# Designing a minibinder against serine acetyltransferase

The target is a bacterial serine acetyltransferase, or possibly one domain of it.

Target sequence: MKRDFYTALVYARSWPIAGRLAYYLLKLMGVELPRSVKVGKDFLLQHGGFGVVIHSRTTIGNGVRIYPGVTLGRADIHRPIEQSSFEGIVVEDDVILSPGAKVLCKTGVLRLGRGSVVGANAVLLQSTGEGEIWAGVPARRVGFRDGERVGELHEADKNGRWPGDGPSQANHL

Starting minibinder: MSIDEFAEFLAEEFLKDPDAFNILQQFFLYLYDNRDEDELFDDGSSSDDENIEQFLEAFRRFLREYEEEEEEED

Here is the predicted structure of the unmutated complex.
């Protein structure tokens, strides 16, 4: 577990006084993380989570990583909440939300499957399956997260290989 | 004073002074380091006054340890 001020603020949220103080401090630092949001173990606000906005009807699993600028919210913000069929967002274990990703749910529950990745600045409008990688605006499934640690841009998915997996596609994400 | 009002007051006071804010940062790190001592913090059954008192006890304990560490510097 990384020991830093932002991690300490996230875990203090369950306490009466310290949790309210942590909420205000996070909000002043540009992070909207309502105290009602349940957060699993080993959750990381990468780089302090600057600009992260998380809807109160969100559940966050274990090992989730959220980068700056991520939004988890309603797709139908132009409607009053009482006219919305939005029910919530569930972020399952080991999901990675890359910088600037927008996860927007219009109806029911949007579920990010275990280990899935939402690419930088992607706009995701539907649930993901386990281990899926989604990118673009609107986001499309572009691959699967492999089980090995690969330090390069050329990751391959056994079940869904990308057209043009060569170097010319290295900056696709 | 409600818990919400107390927390807002603390946030405003600690943000006025960089030295006070640094102490606040160290306090949250202290709380994280001692997070397994759940008996010092409310499990949902305490009144607002009890919660404020428990917070102040934790903060005073932190300050004693913080001052001891400061005195041990060159």
């Amino acid at each position: 577990m990384k020991r830093d001020f932002y991690t300490a603020l996230v875990y203090a949220r369950s306490w009466p006084i310290a949790g309210r103080l942590a909420y205000y401090l996070l909000k002043l630092m540009g992070v909207e993380l309502p105290r009602s949001v349940k957060v699993g173990k080993d959750f990381l606000l990468q780089h302090g989570g600057f600009g992260v906005v998380i809807h109160s009807r969100t559940t966050i699993g274990n090992g989730v990583r959220i980068y700056p600028g991520v939004t988890l919210g309603r797709a139908d913000i132009h409607r009053p909440i009482e006219q919305s069929s939005f029910e919530g967002i569930v972020v399952e274990d080991d999901v990675i939300l890359s910088p600037g990703a927008k996860v927007l749910c219009k109806t029911g529950v949007l579920r990010l499957g275990r280990g899935s990745v939402v690419g930088a600045n992607a706009v995701l409008l539907q649930s993901t399956g386990e281990g899926e990688i989604w990118a673009g605006v609107p986001a499309r499934r572009v691959g699967f997260r492999d089980g090995e640690r690969v330090g390069e841009l050329h990751e391959a998915d056994k079940n869904g290989r990308w057209p043009g997996d060569g170097p010319s596609q290295a900056n696709h994400l | 004073m409600s818990i919400d009002e107390f927390a807002e007051f603390l946030a405003e006071e600690f943000l006025k002074d960089p030295d006070a804010f640094n102490i606040l940062q160290q306090f949250f790190l202290y709380l994280y380091d001692n997070r397994d001592e759940d008996e010092l913090f409310d499990d949902g059954s305490s009144s607002d006054d009890e919660n404020i008192e428990q917070f102040l006890e934790a903060f005073r304990r932190f300050l004693r340890e913080y001052e001891e560490e400061e005195e041990e510097e060159d």

All structures and effects described here are computed, with designs compared by interface scores rather than by experiment.

## Helices 2 and 3

The first step, Y32I in the binder's helix 2, scores below the starting design. It exchanges an aromatic ring for a smaller, branched side chain. Neither sequence can be placed confidently on the target, so no contact explains the difference. The starting design remains the parent.

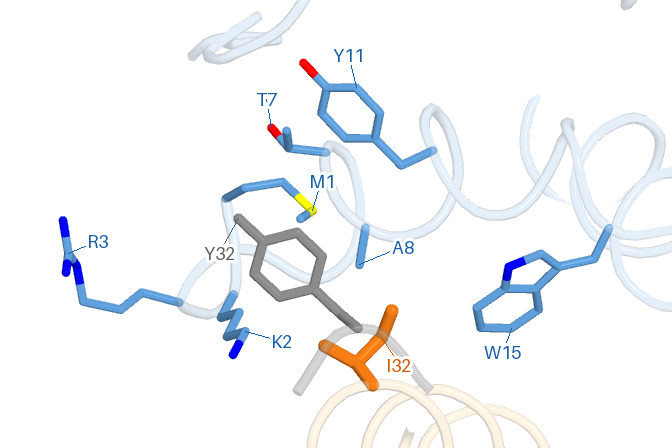
Y32I near target Thr7, Ala8 and Tyr11, with the old side chain in gray, the new one in orange and target residues in blue. Each close-up shows one of several predicted models, with close polar atoms joined by dashes; the description keeps to bonds found in a majority of the models.

Next, I52L in helix 3 is superior by the score and becomes the parent. The binder now has a defined placement, although Leu52 itself only grazes target Ile17. So small a contact hardly explains the gain. Leucine generally suits a helix better than isoleucine does, so the benefit may lie in the binder's own structure.

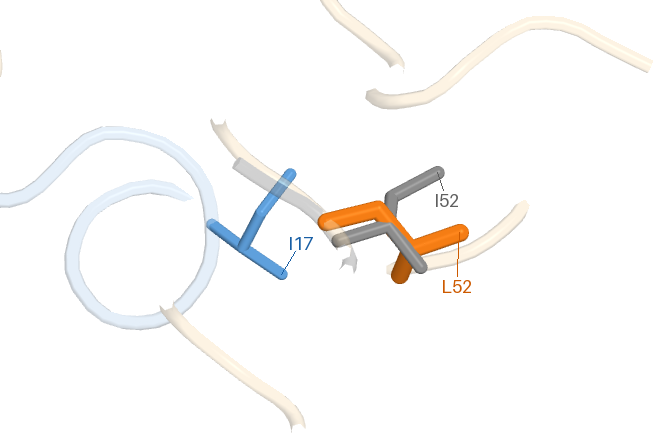
I52L beside target Ile17.

F28M, in helix 2, is predicted to be harmful. In the parent, the binder's Phe28 nestles among target Phe5, Leu9, Ala12, Ala18, Leu21, Ala22 and Leu25; with methionine, the placement becomes uncertain. Both side chains are hydrophobic, which suggests that this pocket also needs the breadth and rigidity of a ring. Phe28 stays.

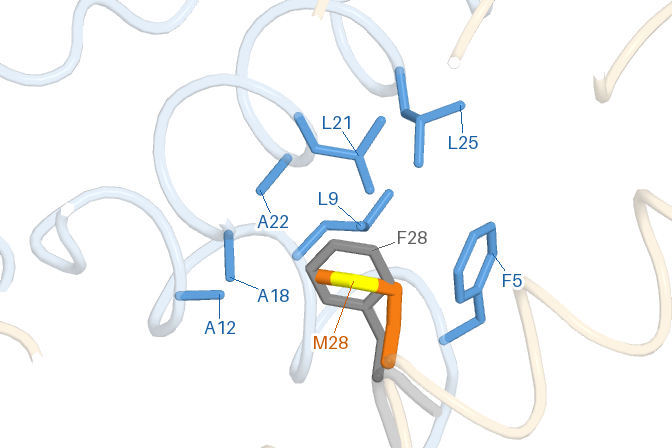
F28M among target Phe5, Leu9, Ala12, Ala18, Leu21, Ala22 and Leu25.

## The connecting loop and the helices around it

F41L and D42K, made together in the loop between helices 2 and 3, score above the parent, and both are carried forward. The binder's Leu41 rests against target Trp15, as the phenylalanine did. Its Asp42 brushed target Pro16, whereas Lys42 finds no lasting partner. A leucine may fit better here, or the lysine may ease repulsion within a very acidic loop, but the pair does not separate these possibilities.

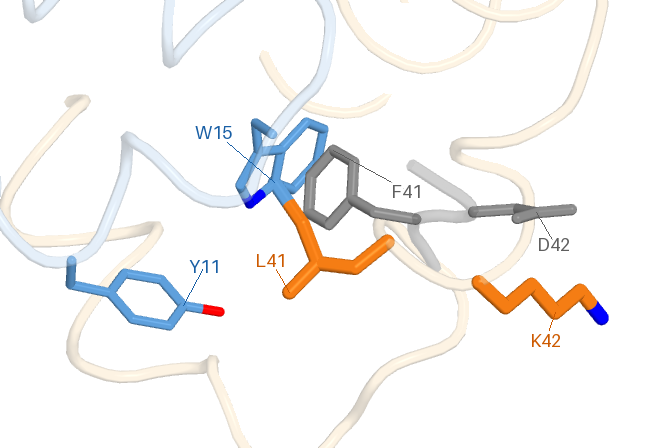
F41L and D42K near target Tyr11 and Trp15.

In helix 1, E8K is predicted to be harmless, scoring about level with the parent. Glutamate and lysine both lie against target Tyr24. The contact probably uses the hydrocarbon stretch that the two side chains share, leaving the terminal charge with little influence. The substitution is not adopted.

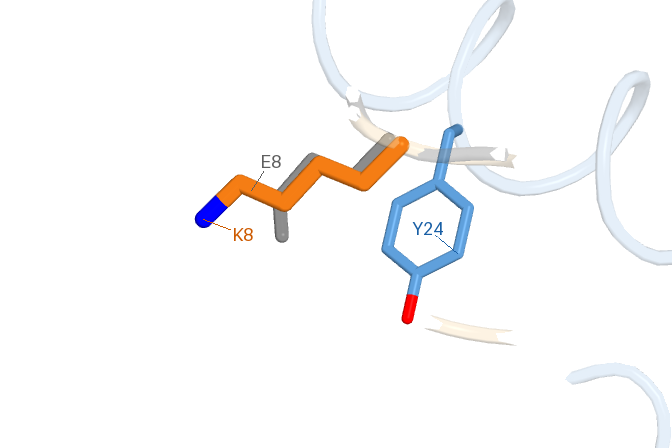
E8K beside target Tyr24.

The following step combines I3L in helix 1 with F28H in helix 2 and scores far below the parent. The binder's Ile3 had leaned on target Arg20, and its Phe28 had filled the hydrophobic pocket; the variant has no reliable placement. A smaller, polar histidine ring in that pocket is a plausible cause, consistent with F28M. However, I3L is not tested alone and may contribute. Both are discarded.

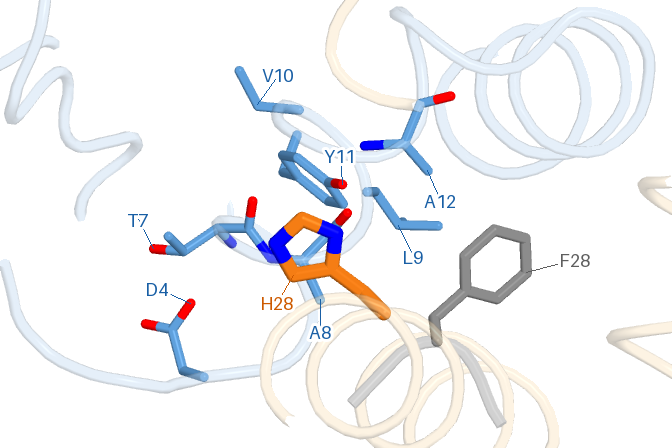
F28H laid onto the parent's pose, near target Ala8, Leu9, Tyr11 and Ala12.

F21W, in helix 2, is inferior by the score. The binder's Phe21 contacts target Phe5, and tryptophan keeps that contact while reaching target Leu25 and Met29. The binder's Ala7 also gains a contact with target Leu21. These additions do not explain the decline, though the larger ring may fit awkwardly. More contact does not guarantee a better design, and Phe21 is retained.

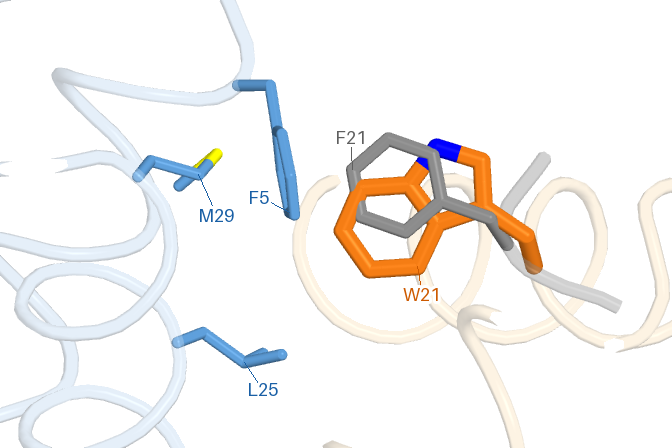
F21W with target Phe5, Leu25 and Met29.

Pairing E8K with N51S, in helix 3, is predicted to be harmful, and neither is kept. The binder's Lys8 again lies on target Tyr24, while its Ser51 meets target Pro16 and Ile17, as the asparagine did. Because E8K alone makes little difference to this same parent, N51S is the likelier cause. The shorter serine may cover its partners less fully.

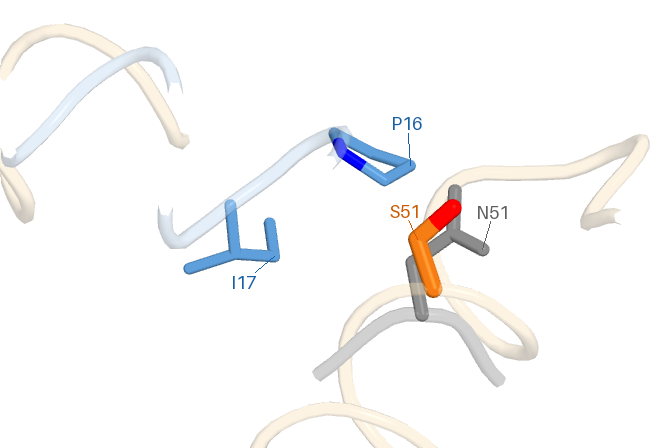
N51S beside target Pro16 and Ile17.

## Helix 1 and the target face around Arg20 and Tyr24

A11G, in helix 1, scores below the parent and is dropped. The binder's Ala11 sets its methyl group against target Tyr24 and Leu25, whereas glycine only skims those residues and Leu21. Target Leu21 also loses its contact with binder Leu10 and gains one with binder Ala7. Removing the methyl probably loosens a close fit, and glycine's flexibility may weaken the helix as well.

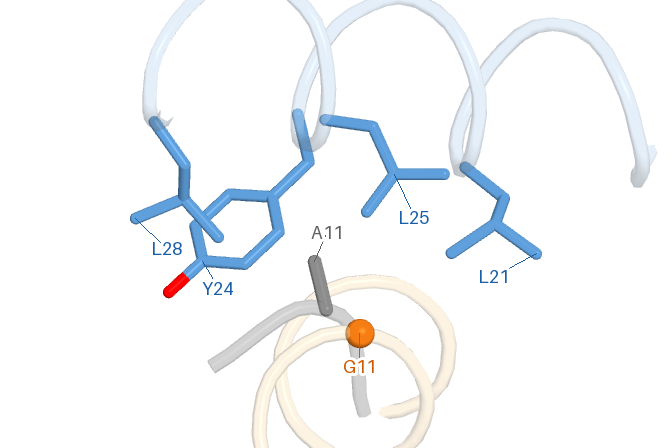
A11G facing target Leu21, Tyr24, Leu25 and Leu28.

D4K in helix 1, together with L40F in the loop, is far inferior by the score. In the parent, the binder's Asp4 forms a salt bridge with target Arg20 and lies against Tyr24, while its Leu40 lightly touches target Trp15. The variant can no longer be positioned with confidence. Lysine would replace attraction to the arginine with repulsion, a reasonable explanation, but the bulkier Phe40 could also be responsible. The parent stands.

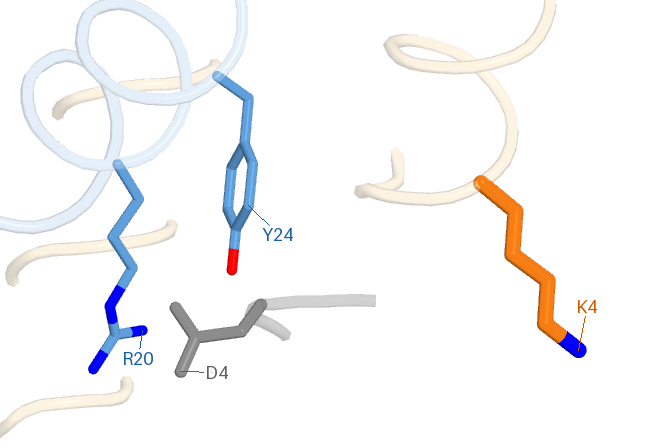
D4K laid onto the parent's pose, beside target Arg20 and Tyr24.

I3T, at the beginning of helix 1, is predicted to be harmful. The binder's Ile3 rests on target Arg20; threonine instead hydrogen-bonds to it and contacts target Ile17. An exposed hydrogen bond must compete with water, so it may not repay the loss of hydrophobic bulk. Isoleucine stays.

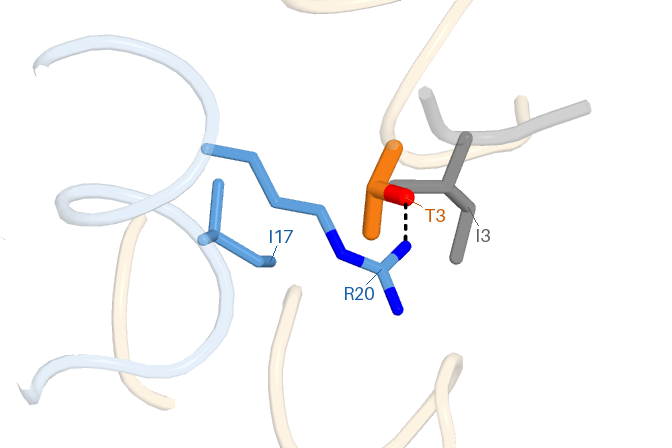
I3T with target Ile17 and Arg20.

## The target surface from Thr7 to Ala18

In helix 3, F55I scores far below the parent and is rejected. The binder's Phe55 covers target Ile17 and Ala18, and with isoleucine the model no longer settles on a placement. Hydrophobicity alone appears insufficient: a short, branched side chain probably cannot span the surface that the ring covers.

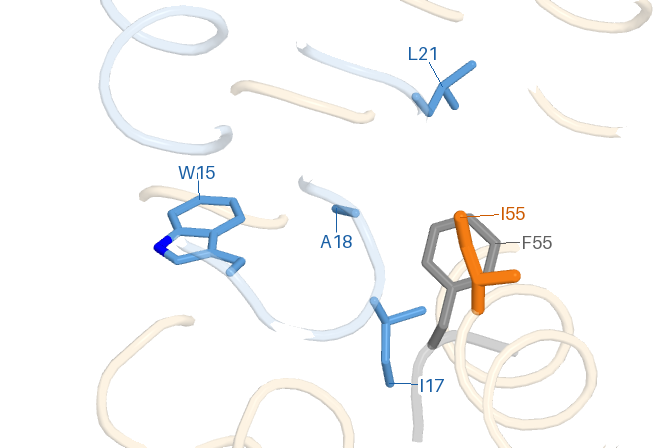
F55I near target Trp15, Ile17, Ala18 and Leu21.

Y32R, in helix 2, is predicted to be very harmful. In the current parent, the binder's Tyr32 lies across target Thr7, Ala8 and Tyr11, while the arginine variant lacks a dependable placement. Isoleucine also lowered the score at this position, although in a design whose placement was already uncertain. The two results suggest a preference for the aromatic ring, and Tyr32 remains.

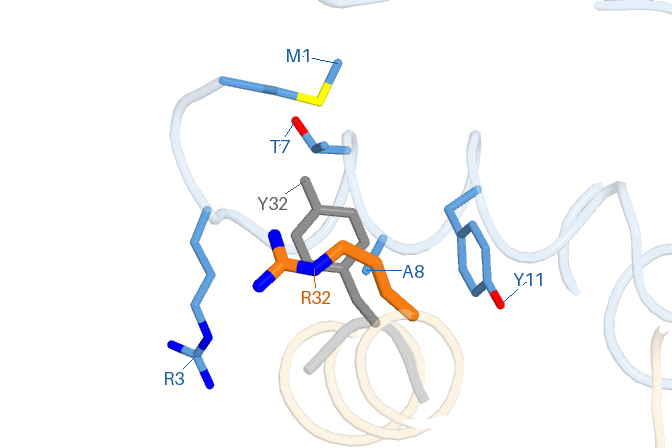
Y32R laid onto the parent's pose, near target Arg3, Thr7, Ala8 and Tyr11.

## The target helix from Ile17 to Leu25

A7L, in helix 1, scores above the parent and replaces it. The binder's Ala7 contacts target Arg20 and Tyr24, and leucine keeps both while extending to target Ile17. Elsewhere, binder Asp48 gains a salt bridge with target Arg20, binder Ile3 loses its contact with that arginine, and binder Leu10 leaves target Leu21. Leucine seems to fill space that alanine leaves open, and the new charge pair may add to the benefit.

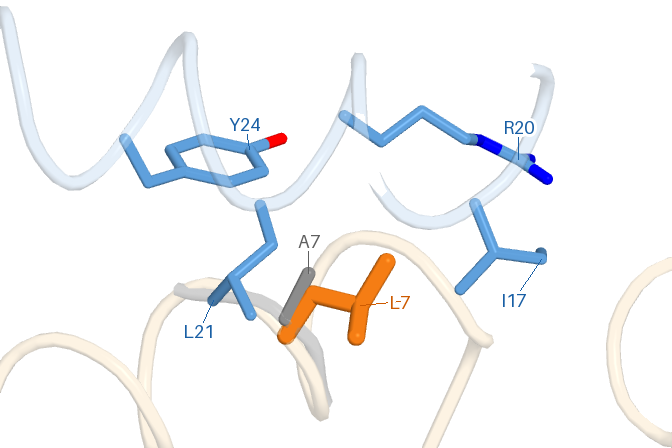
A7L among target Ile17, Arg20, Leu21 and Tyr24.

F55R, in helix 3, is far inferior by the score and is set aside. With the binder's phenylalanine gone from target Ile17 and Ala18, the placement again becomes uncertain. Arginine has the length that isoleucine lacks, but it brings a charge to a nonpolar patch. Together, these substitutions suggest that the site favors a side chain that is both broad and hydrophobic.

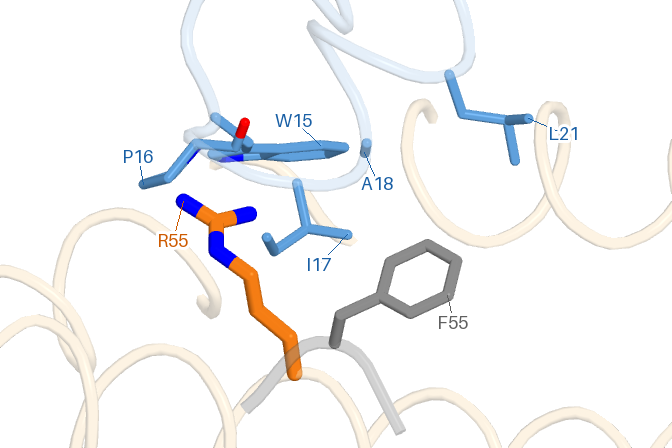
F55R laid onto the parent's pose, near target Trp15, Pro16, Ile17, Ala18 and Leu21.

L24A, in helix 2, is predicted to be helpful and is carried forward. The binder's Leu24 presses on target Leu25, whereas alanine merely grazes target Phe5. Binder Leu10 and Phe55 now contact target Leu21, and binder Leu40 settles against target Trp15. In exchange, binder Asp4 loses its contact with target Tyr24, and a backbone hydrogen bond between binder Arg35 and target Tyr11 disappears. The smaller side chain may let neighboring residues seat more closely.

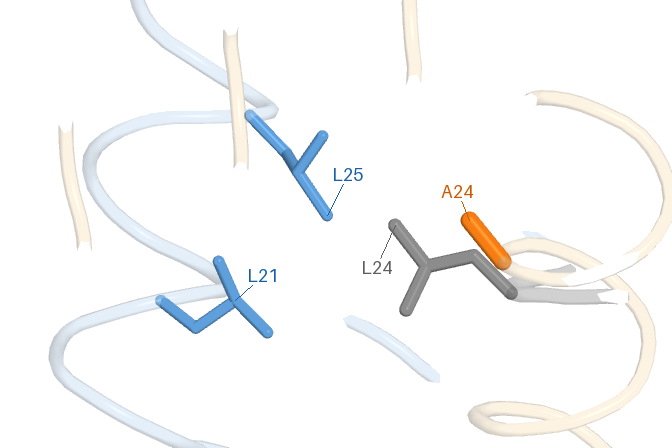
L24A near target Leu21 and Leu25.

## The interface as a whole

The best design carries A7L, L24A, F41L, D42K and I52L. It scores far above the starting design, and its predicted interface is confident.

Its sequence is: MSIDEFLEFLAEEFLKDPDAFNIAQQFFLYLYDNRDEDELLKDGSSSDDENLEQFLEAFRRFLREYEEEEEEED

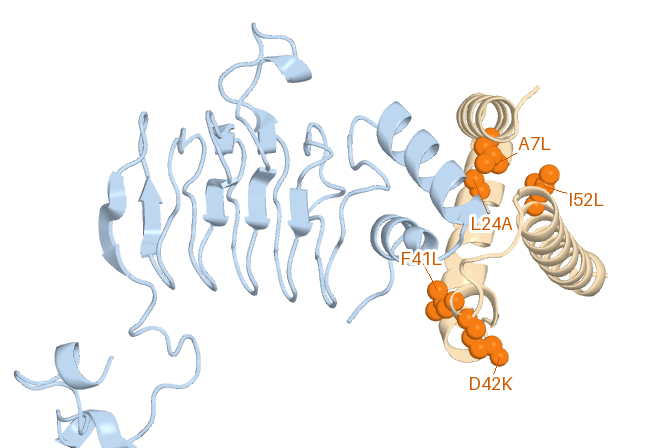
The whole complex, with the target in pale blue, the binder in pale orange and the side chains that differ from the start as orange spheres.

The predictions favor a binder that covers the target's largely hydrophobic, helical surface near its N terminus with well-fitted aromatic rings. The binder's Phe28 occupies the central pocket, Phe55 covers target Ile17, Ala18 and Leu21, and Tyr32 lies across target Arg3, Thr7, Ala8 and Tyr11.

Around these rings, the preferred size depends on the position. The binder does better with leucine at 7 but alanine at 24, and it keeps alanine at 11, phenylalanine at 21 and, on less direct evidence, asparagine at 51. Leucine is favored at 52, perhaps for the helix's sake. At the margins, binder Asp4 and Asp48 pair with target Arg20, and binder Asp33 with target Arg3. These modelled salt bridges suggest keeping acidic side chains there, although none is tested alone. Binder position 8 tolerates either charge.

The predictions weigh against replacing the binder's rings at 28, 32 and 55 with aliphatic or charged side chains, and against glycine at 11, tryptophan at 21 and threonine at 3. More tentatively, they disfavor a positive charge facing target Arg20.